The target is a PTS EIIB type-1 domain-containing protein from Globicatella.

Target sequence: MSSKEIAAEIISAVGKTNIKEVTHCATRIRFNVENKKIIAKSNIEALDVVKGTLILNNQFQVFIELSEIQSIYDAILEIVQ

Starting binder sequence: MREVAERVRAILEKRGLRVSGVEYPSPRAVTLLVPASEDPEAVIDAVMDIFYRVLKFDRVRFDADEFELTAGDFVIRVRWEGENLQ

In silico complex, binder last:
């Protein structure tokens, strides 16, 4: 899958209108969300580049292959801006 | 695993994060016990900073009181436990 297709799958699973802010660090894409209970975590974890997810303090975090995180983050920004 | 655990413990403690114990559930697995009061965000960030460039990890899992990093045959866990309920 391309970075754009992966980004679209992640955004669909998180809910585009559920996303308040997106940031990233070296290992994770971080979503500040309105409602963490509606996130379809298993759909995101099924993606090959996704190594896992977690939720801390209403922030949903997606662990991504080191080589892919920047391109996926950039694609996410294109969708949510 | 003992060398890995000692290095992780030392780095966590240098960052001000307490490690209350270490377990070796198998020859290729280590579990670091931390007090329930330690912030999971700070602990997970520290563990990922140690490993993200040196391991090709396969999976990351965080459930309730346990964080797990799997890299090939190796498993590194952190478990949060109460200091007075141990």
């Amino acid at each position: 899958m391309s970075s754009k297709e992966i980004a679209a799958e992640i955004i669909s699973a998180v809910g585009k209108t559920n996303i308040k802010e997106v940031t990233h660090c070296a290992t994770r894409i971080r979503f500040n969300v309105e409602n963490k209970k509606i996130i379809a975590k298993s759909n995101i974890e099924a993606l090959d580049v996704v190594k896992g997810t977690l939720i801390l303090n209403n922030q949903f975090q997606v662990f991504i292959e080191l080589s892919e995180i920047q391109s996926i983050y950039d694609a996410i920004l294109e969708i949510v801006q | 695993m003992r060398e890995v655990a000692e290095r992780v413990r030392a780095i966590l403690e240098k960052r001000g994060l307490r490690v209350s114990g270490v377990e070796y559930p198998s020859p290729r697995a280590v579990t670091l016990l931390v007090p329930a009061s330690e912030d999971p965000e700070a602990v997970i960030d520290a563990v990922m900073d140690i490993f993200y460039r040196v391991l090709k990890f396969d999976r990351v899992r965080f459930d309730a009181d346990e964080f797990e990093l799997t890299a090939g045959d190796f498993v590194i866990r952190v478990r949060w436990e109460g200091e007075n309920l141990q």

All structures and binding outcomes here are computed predictions, and none comes from an experiment.

## Design 1

F67L replaces a phenylalanine in the binder's fourth strand that only grazes target Phe63. The design scores above the start and becomes the working design. Leu67 has no lasting target contact, but binder Glu41 gains a salt bridge to target Arg28, and binder Tyr52 gains a hydrogen bond to target Thr27's backbone. Despite losses elsewhere, the smaller side chain may let the binder settle better.

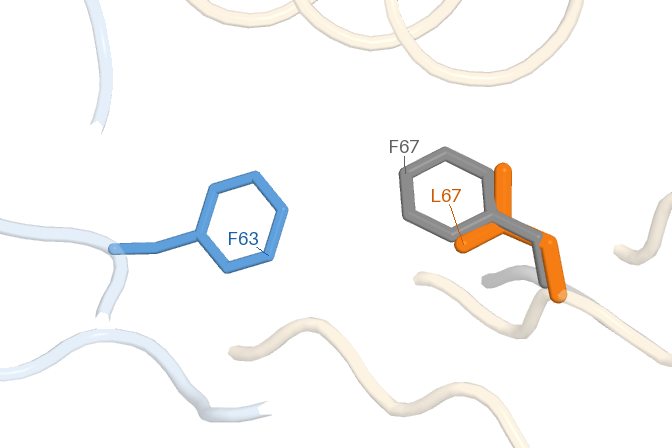
F67L near target Phe63, with the old side chain gray, the new one orange and target residues blue. Dashes in these pictures mark polar contacts in a single prediction; only those that persist from model to model count as bonds in the text.

## Design 2

D65N and E66V remove acidic side chains from a binder loop and the following strand, both without steady target contact. The predicted effect is positive, and both are kept. The new residues also stay clear of the target, so contacts do not explain the gain.

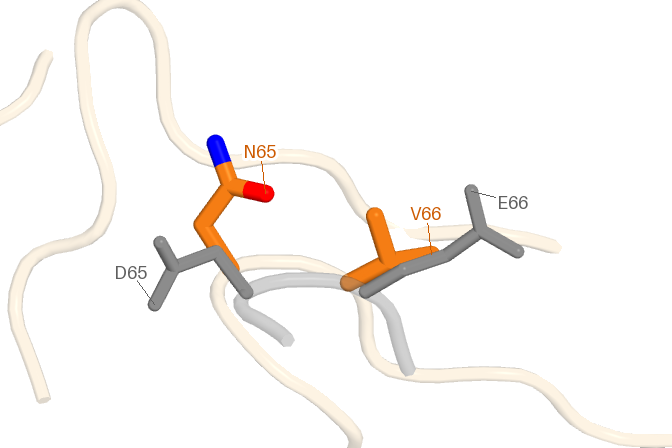
D65N and E66V, with no target residue close enough to draw.

## Design 3

E41G removes a glutamate in the binder's second helix that forms salt bridges with target Arg28 and Arg30, rests against Leu56 and hydrogen-bonds to Gln61. It is predicted to be very harmful and is dropped. Gly41 merely brushes target Leu56. The lost charge pairing is the likely cause, and glycine may also loosen the helix.

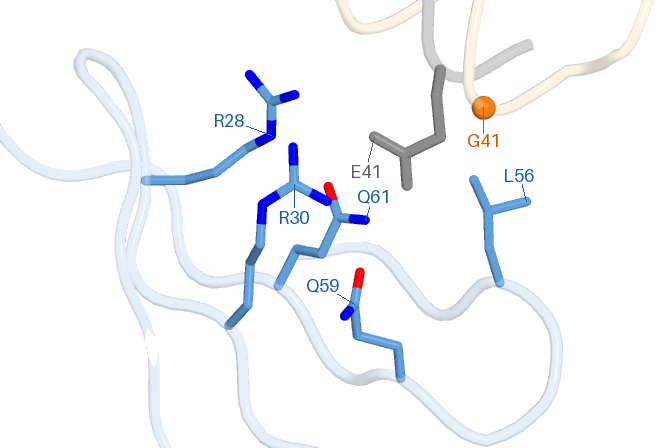
E41G with target Arg28, Arg30, Leu56, Gln59 and Gln61.

## Design 4

Y52M and F62L come together. Tyr52, in the second helix, contacts target Thr27, Lys51, Phe63 and Leu66 and hydrogen-bonds to the backbone of Thr27 and Ile64. Phe62, in the third strand, meets target Leu54.

The pair is predicted to be helpful and joins the working design. Met52 keeps the packing without the hydrogen bonds, Leu62 still meets target Leu54, and binder Val60 now reaches target Gly52. Slimmer side chains may allow a closer fit, though neither can be credited alone.

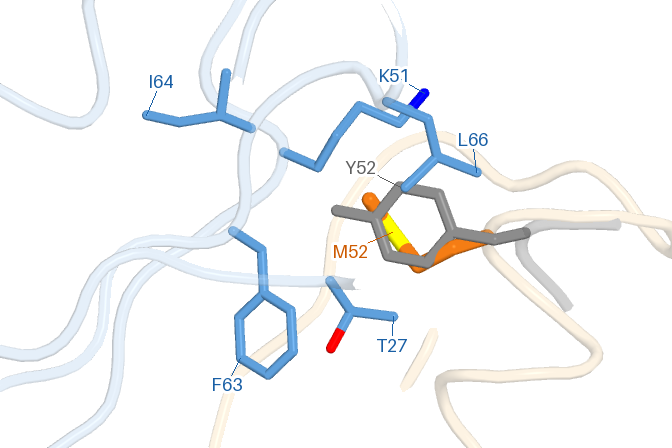
Y52M with target Thr27, Lys51, Phe63, Ile64 and Leu66.

## Design 5

V60I and L67F enlarge strand residues. Val60 hydrogen-bonds backbone to backbone with target Lys51 and touches Gly52 and Phe63, while Leu67 skims target Leu54.

This design scores far below the working design and is set aside. Both new side chains press against target Leu54, but binder positions 57 and 60 lose their hydrogen bonds to target Lys51. The added bulk may push the strand away.

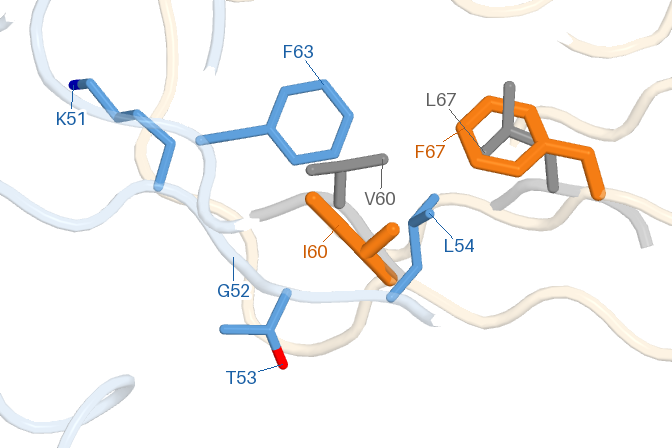
V60I and L67F with target Lys51, Gly52, Thr53, Leu54 and Phe63.

## Design 6

M52Y restores tyrosine where methionine touches target Thr27, Lys51, Phe63 and Leu66, and N65V changes a loop residue with no steady contact. The predicted effect is strongly negative, so neither stays. Tyr52 hydrogen-bonds to target Ile64's backbone but loses Lys51 and Phe63, and binder Asp45 loses its salt bridge to target Arg30. The ring may fit less well here, although Val65, still out of contact, could share the blame.

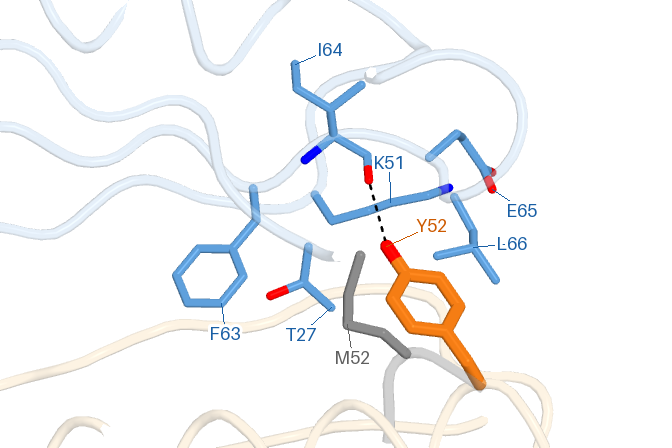
M52Y with target Thr27, Lys51, Phe63, Ile64, Glu65 and Leu66.

## Design 7

F57R replaces a loop phenylalanine that lies against target Lys51 and forms a backbone hydrogen bond with it. The substitution is predicted to be very harmful and is discarded. Arg57 hardly reaches that lysine, and binder Ile44 shifts from target Leu54 to Phe63. The ring probably steadies the loop against the lysine's hydrocarbon stem.

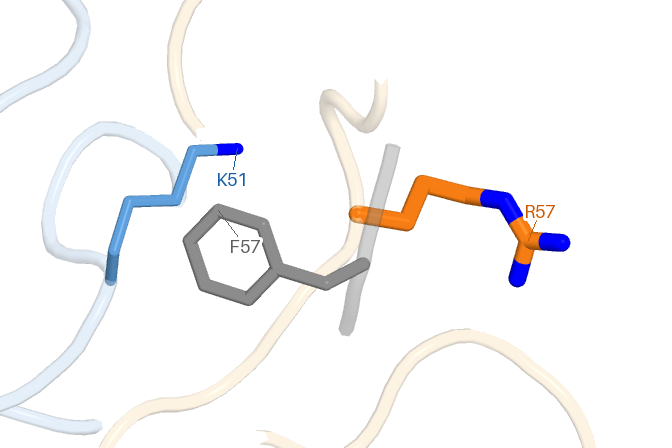
F57R near target Lys51, with the old binder laid onto the new pose.

## Design 8

F57D puts a negative charge in place of the same ring beside target Lys51. It scores far below the working design, which keeps Phe57. Asp57 forms no salt bridge, and the backbone hydrogen bond disappears. Since both charges fare poorly, losing the ring is the likelier explanation.

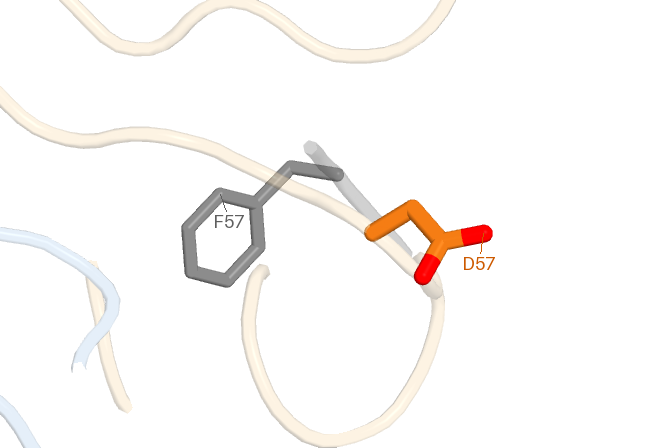
F57D, with the old binder laid onto the new pose and no target residue close enough to draw.

## Design 9

M52W enlarges the methionine lying among target Thr27, Lys51, Phe63 and Leu66. Q86M replaces the binder's terminal glutamine, which hydrogen-bonds to target Ile55's backbone.

Their predicted effect is strongly negative, and both are dropped. Trp52 retains only target Leu66, while Met86 touches Ile55 without the hydrogen bond. Tryptophan may be too bulky, but its effect is not isolated.

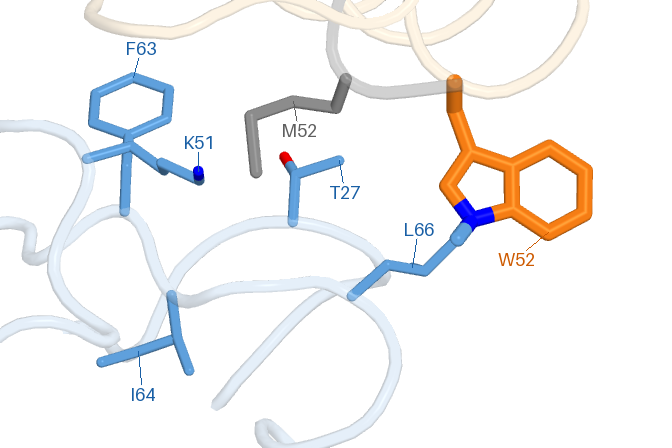
M52W with target Thr27, Lys51, Phe63, Ile64 and Leu66.

## Design 10

I44T changes a second-helix residue resting on target Leu54, while Q86M again replaces the glutamine bonded to target Ile55. The pair is predicted to be harmful and is not kept. Thr44 touches target Leu56 instead, and Met86 has no steady contact. A small polar residue probably covers this greasy patch less well, though the lost hydrogen bond may also matter.

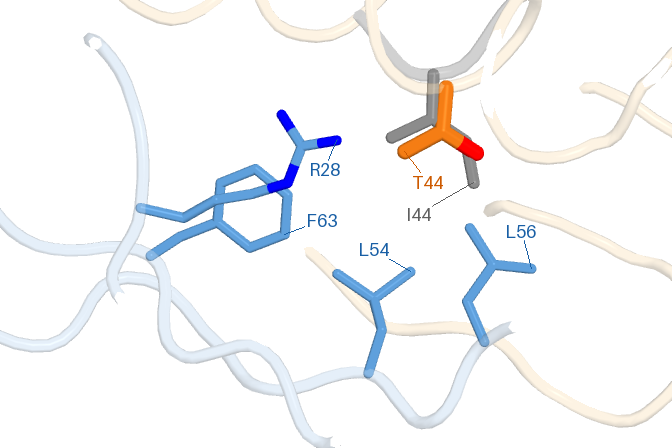
I44T with target Arg28, Leu54, Leu56 and Phe63.

## Design 11

D58P alters a third-strand aspartate in only faint contact with target Lys51. It scores far below the working design and is abandoned. Pro58 is similarly distant, but binder Met52 loses target Lys51, and binder Asp45 loses target Arg30. Proline's constrained backbone may distort the strand and shift the interface.

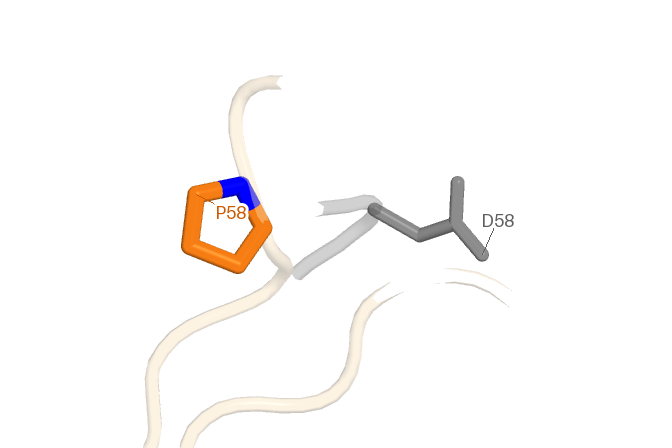
D58P, with the old binder laid onto the new pose and no target residue close enough to draw.

## Design 12

P40Y and E41Q change helix neighbors that both touch target Leu56, with Glu41 also bridging to target Arg28 and Arg30. The predicted effect is negative, leaving the working design unchanged. Both new residues still meet target Leu56, and Gln41 hydrogen-bonds to target Gln61, but its salt bridges are gone. As with glycine, lost charge is a plausible cause, though Tyr40 may contribute.

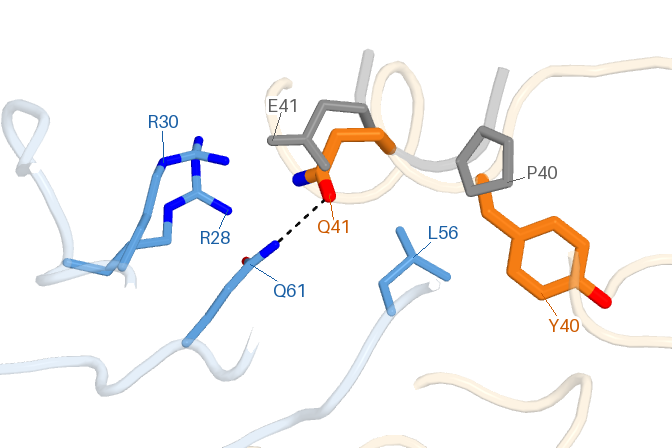
P40Y and E41Q with target Arg28, Arg30, Leu56 and Gln61.

## Design 13

L62Y replaces the leucine against target Leu54, and Q86R replaces the glutamine bonded to target Ile55. Together they are predicted to be harmful and are left out. Tyr62 reaches both target Leu54 and Leu56, while Arg86 has no steady contact. Either the larger ring or the lost hydrogen bond could be responsible.

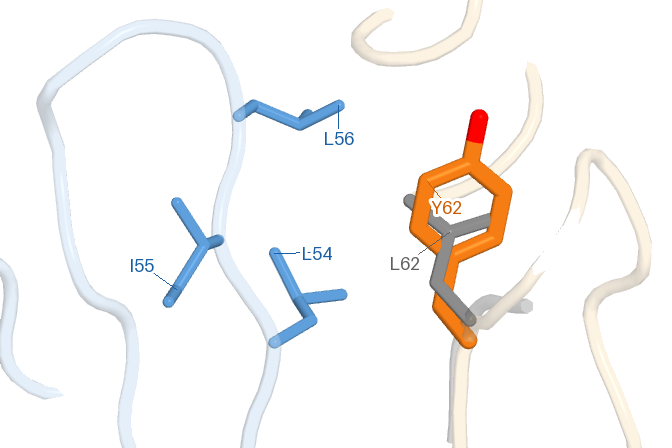
L62Y with target Leu54, Ile55 and Leu56.

## Design 14

E83K reverses the charge of a binder loop residue with no steady target contact. It scores above the working design and is carried forward. Lys83 makes no lasting contact either, so the interface offers no direct explanation.

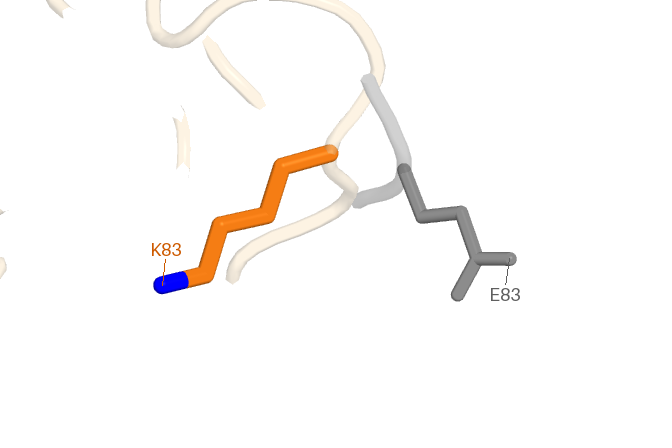
E83K, with no target residue close enough to draw.

## Design 15

F57L puts a smaller nonpolar side chain in place of the ring against target Lys51. The predicted effect is strongly negative, and Phe57 stays. Leu57 loses the packing and backbone hydrogen bond, binder Arg59 loses its bond to target Val50's backbone, and binder Lys56 comes near the like-charged target Lys51. With the arginine and aspartate results, this suggests that the ring's size and shape matter beyond hydrophobicity.

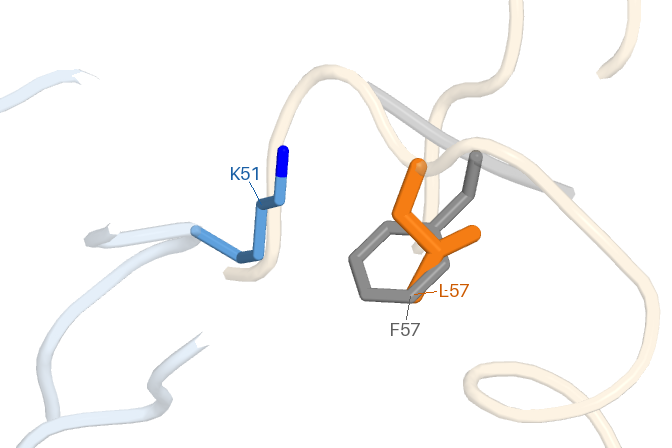
F57L near target Lys51.

## Design 16

M48A trims a helix methionine resting on target Phe63, and D58T replaces the aspartate that grazes target Lys51. The pair is predicted to be very harmful and is dropped. Ala48 touches target Thr27 and Phe63, and Thr58 remains peripheral, but binder Phe57 and Arg59 lose their hydrogen bonds to target Lys51 and Val50. Either reduced helix bulk or a disturbed strand could explain this.

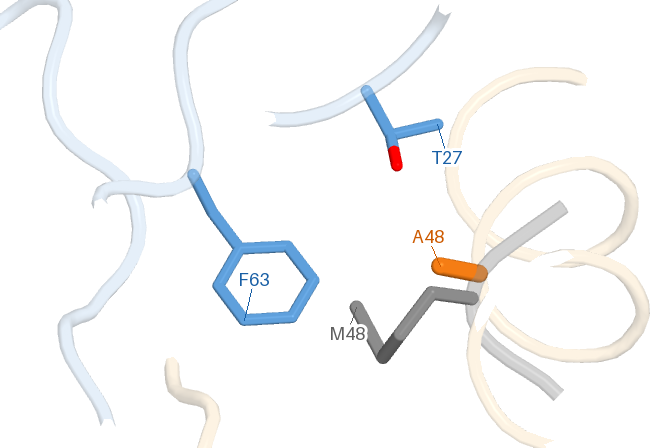
M48A with target Thr27 and Phe63.

## What the predictions favor

The best design overall is design 14, carrying Y52M, F62L, D65N, E66V, F67L and E83K. It scores far above the start, with a confidently predicted interface.

Final binder sequence: MREVAERVRAILEKRGLRVSGVEYPSPRAVTLLVPASEDPEAVIDAVMDIFMRVLKFDRVRLDANVLELTAGDFVIRVRWEGKNLQ

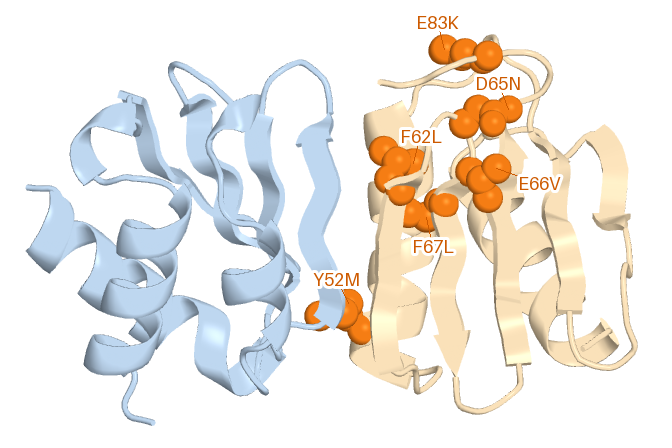
The final complex, with the target pale blue, the binder pale orange and side chains that differ from the start as orange spheres.

The predictions favor acidic binder residues at 41 and 45, facing target Arg28 and Arg30. Beside them, nonpolar Pro40, Ile44, Met48 and Leu62 cover target Leu56, Leu54 and Phe63, while flexible Met52 lies against target Thr27, Lys51 and Leu66. Along the target's Val50 to Gly52 edge, they favor phenylalanine at binder position 57, a compact valine at 60, and intact hydrogen bonds from positions 57, 59 and 60. Leucine is preferred to phenylalanine at 67.

The clearest changes to avoid are glycine at 41, proline at 58, and charged or smaller residues at 57. Extra bulk at 52, 60 or 62, smaller residues at 44 or 48, and replacement of Gln86 also look unfavorable, though that evidence comes only from paired substitutions.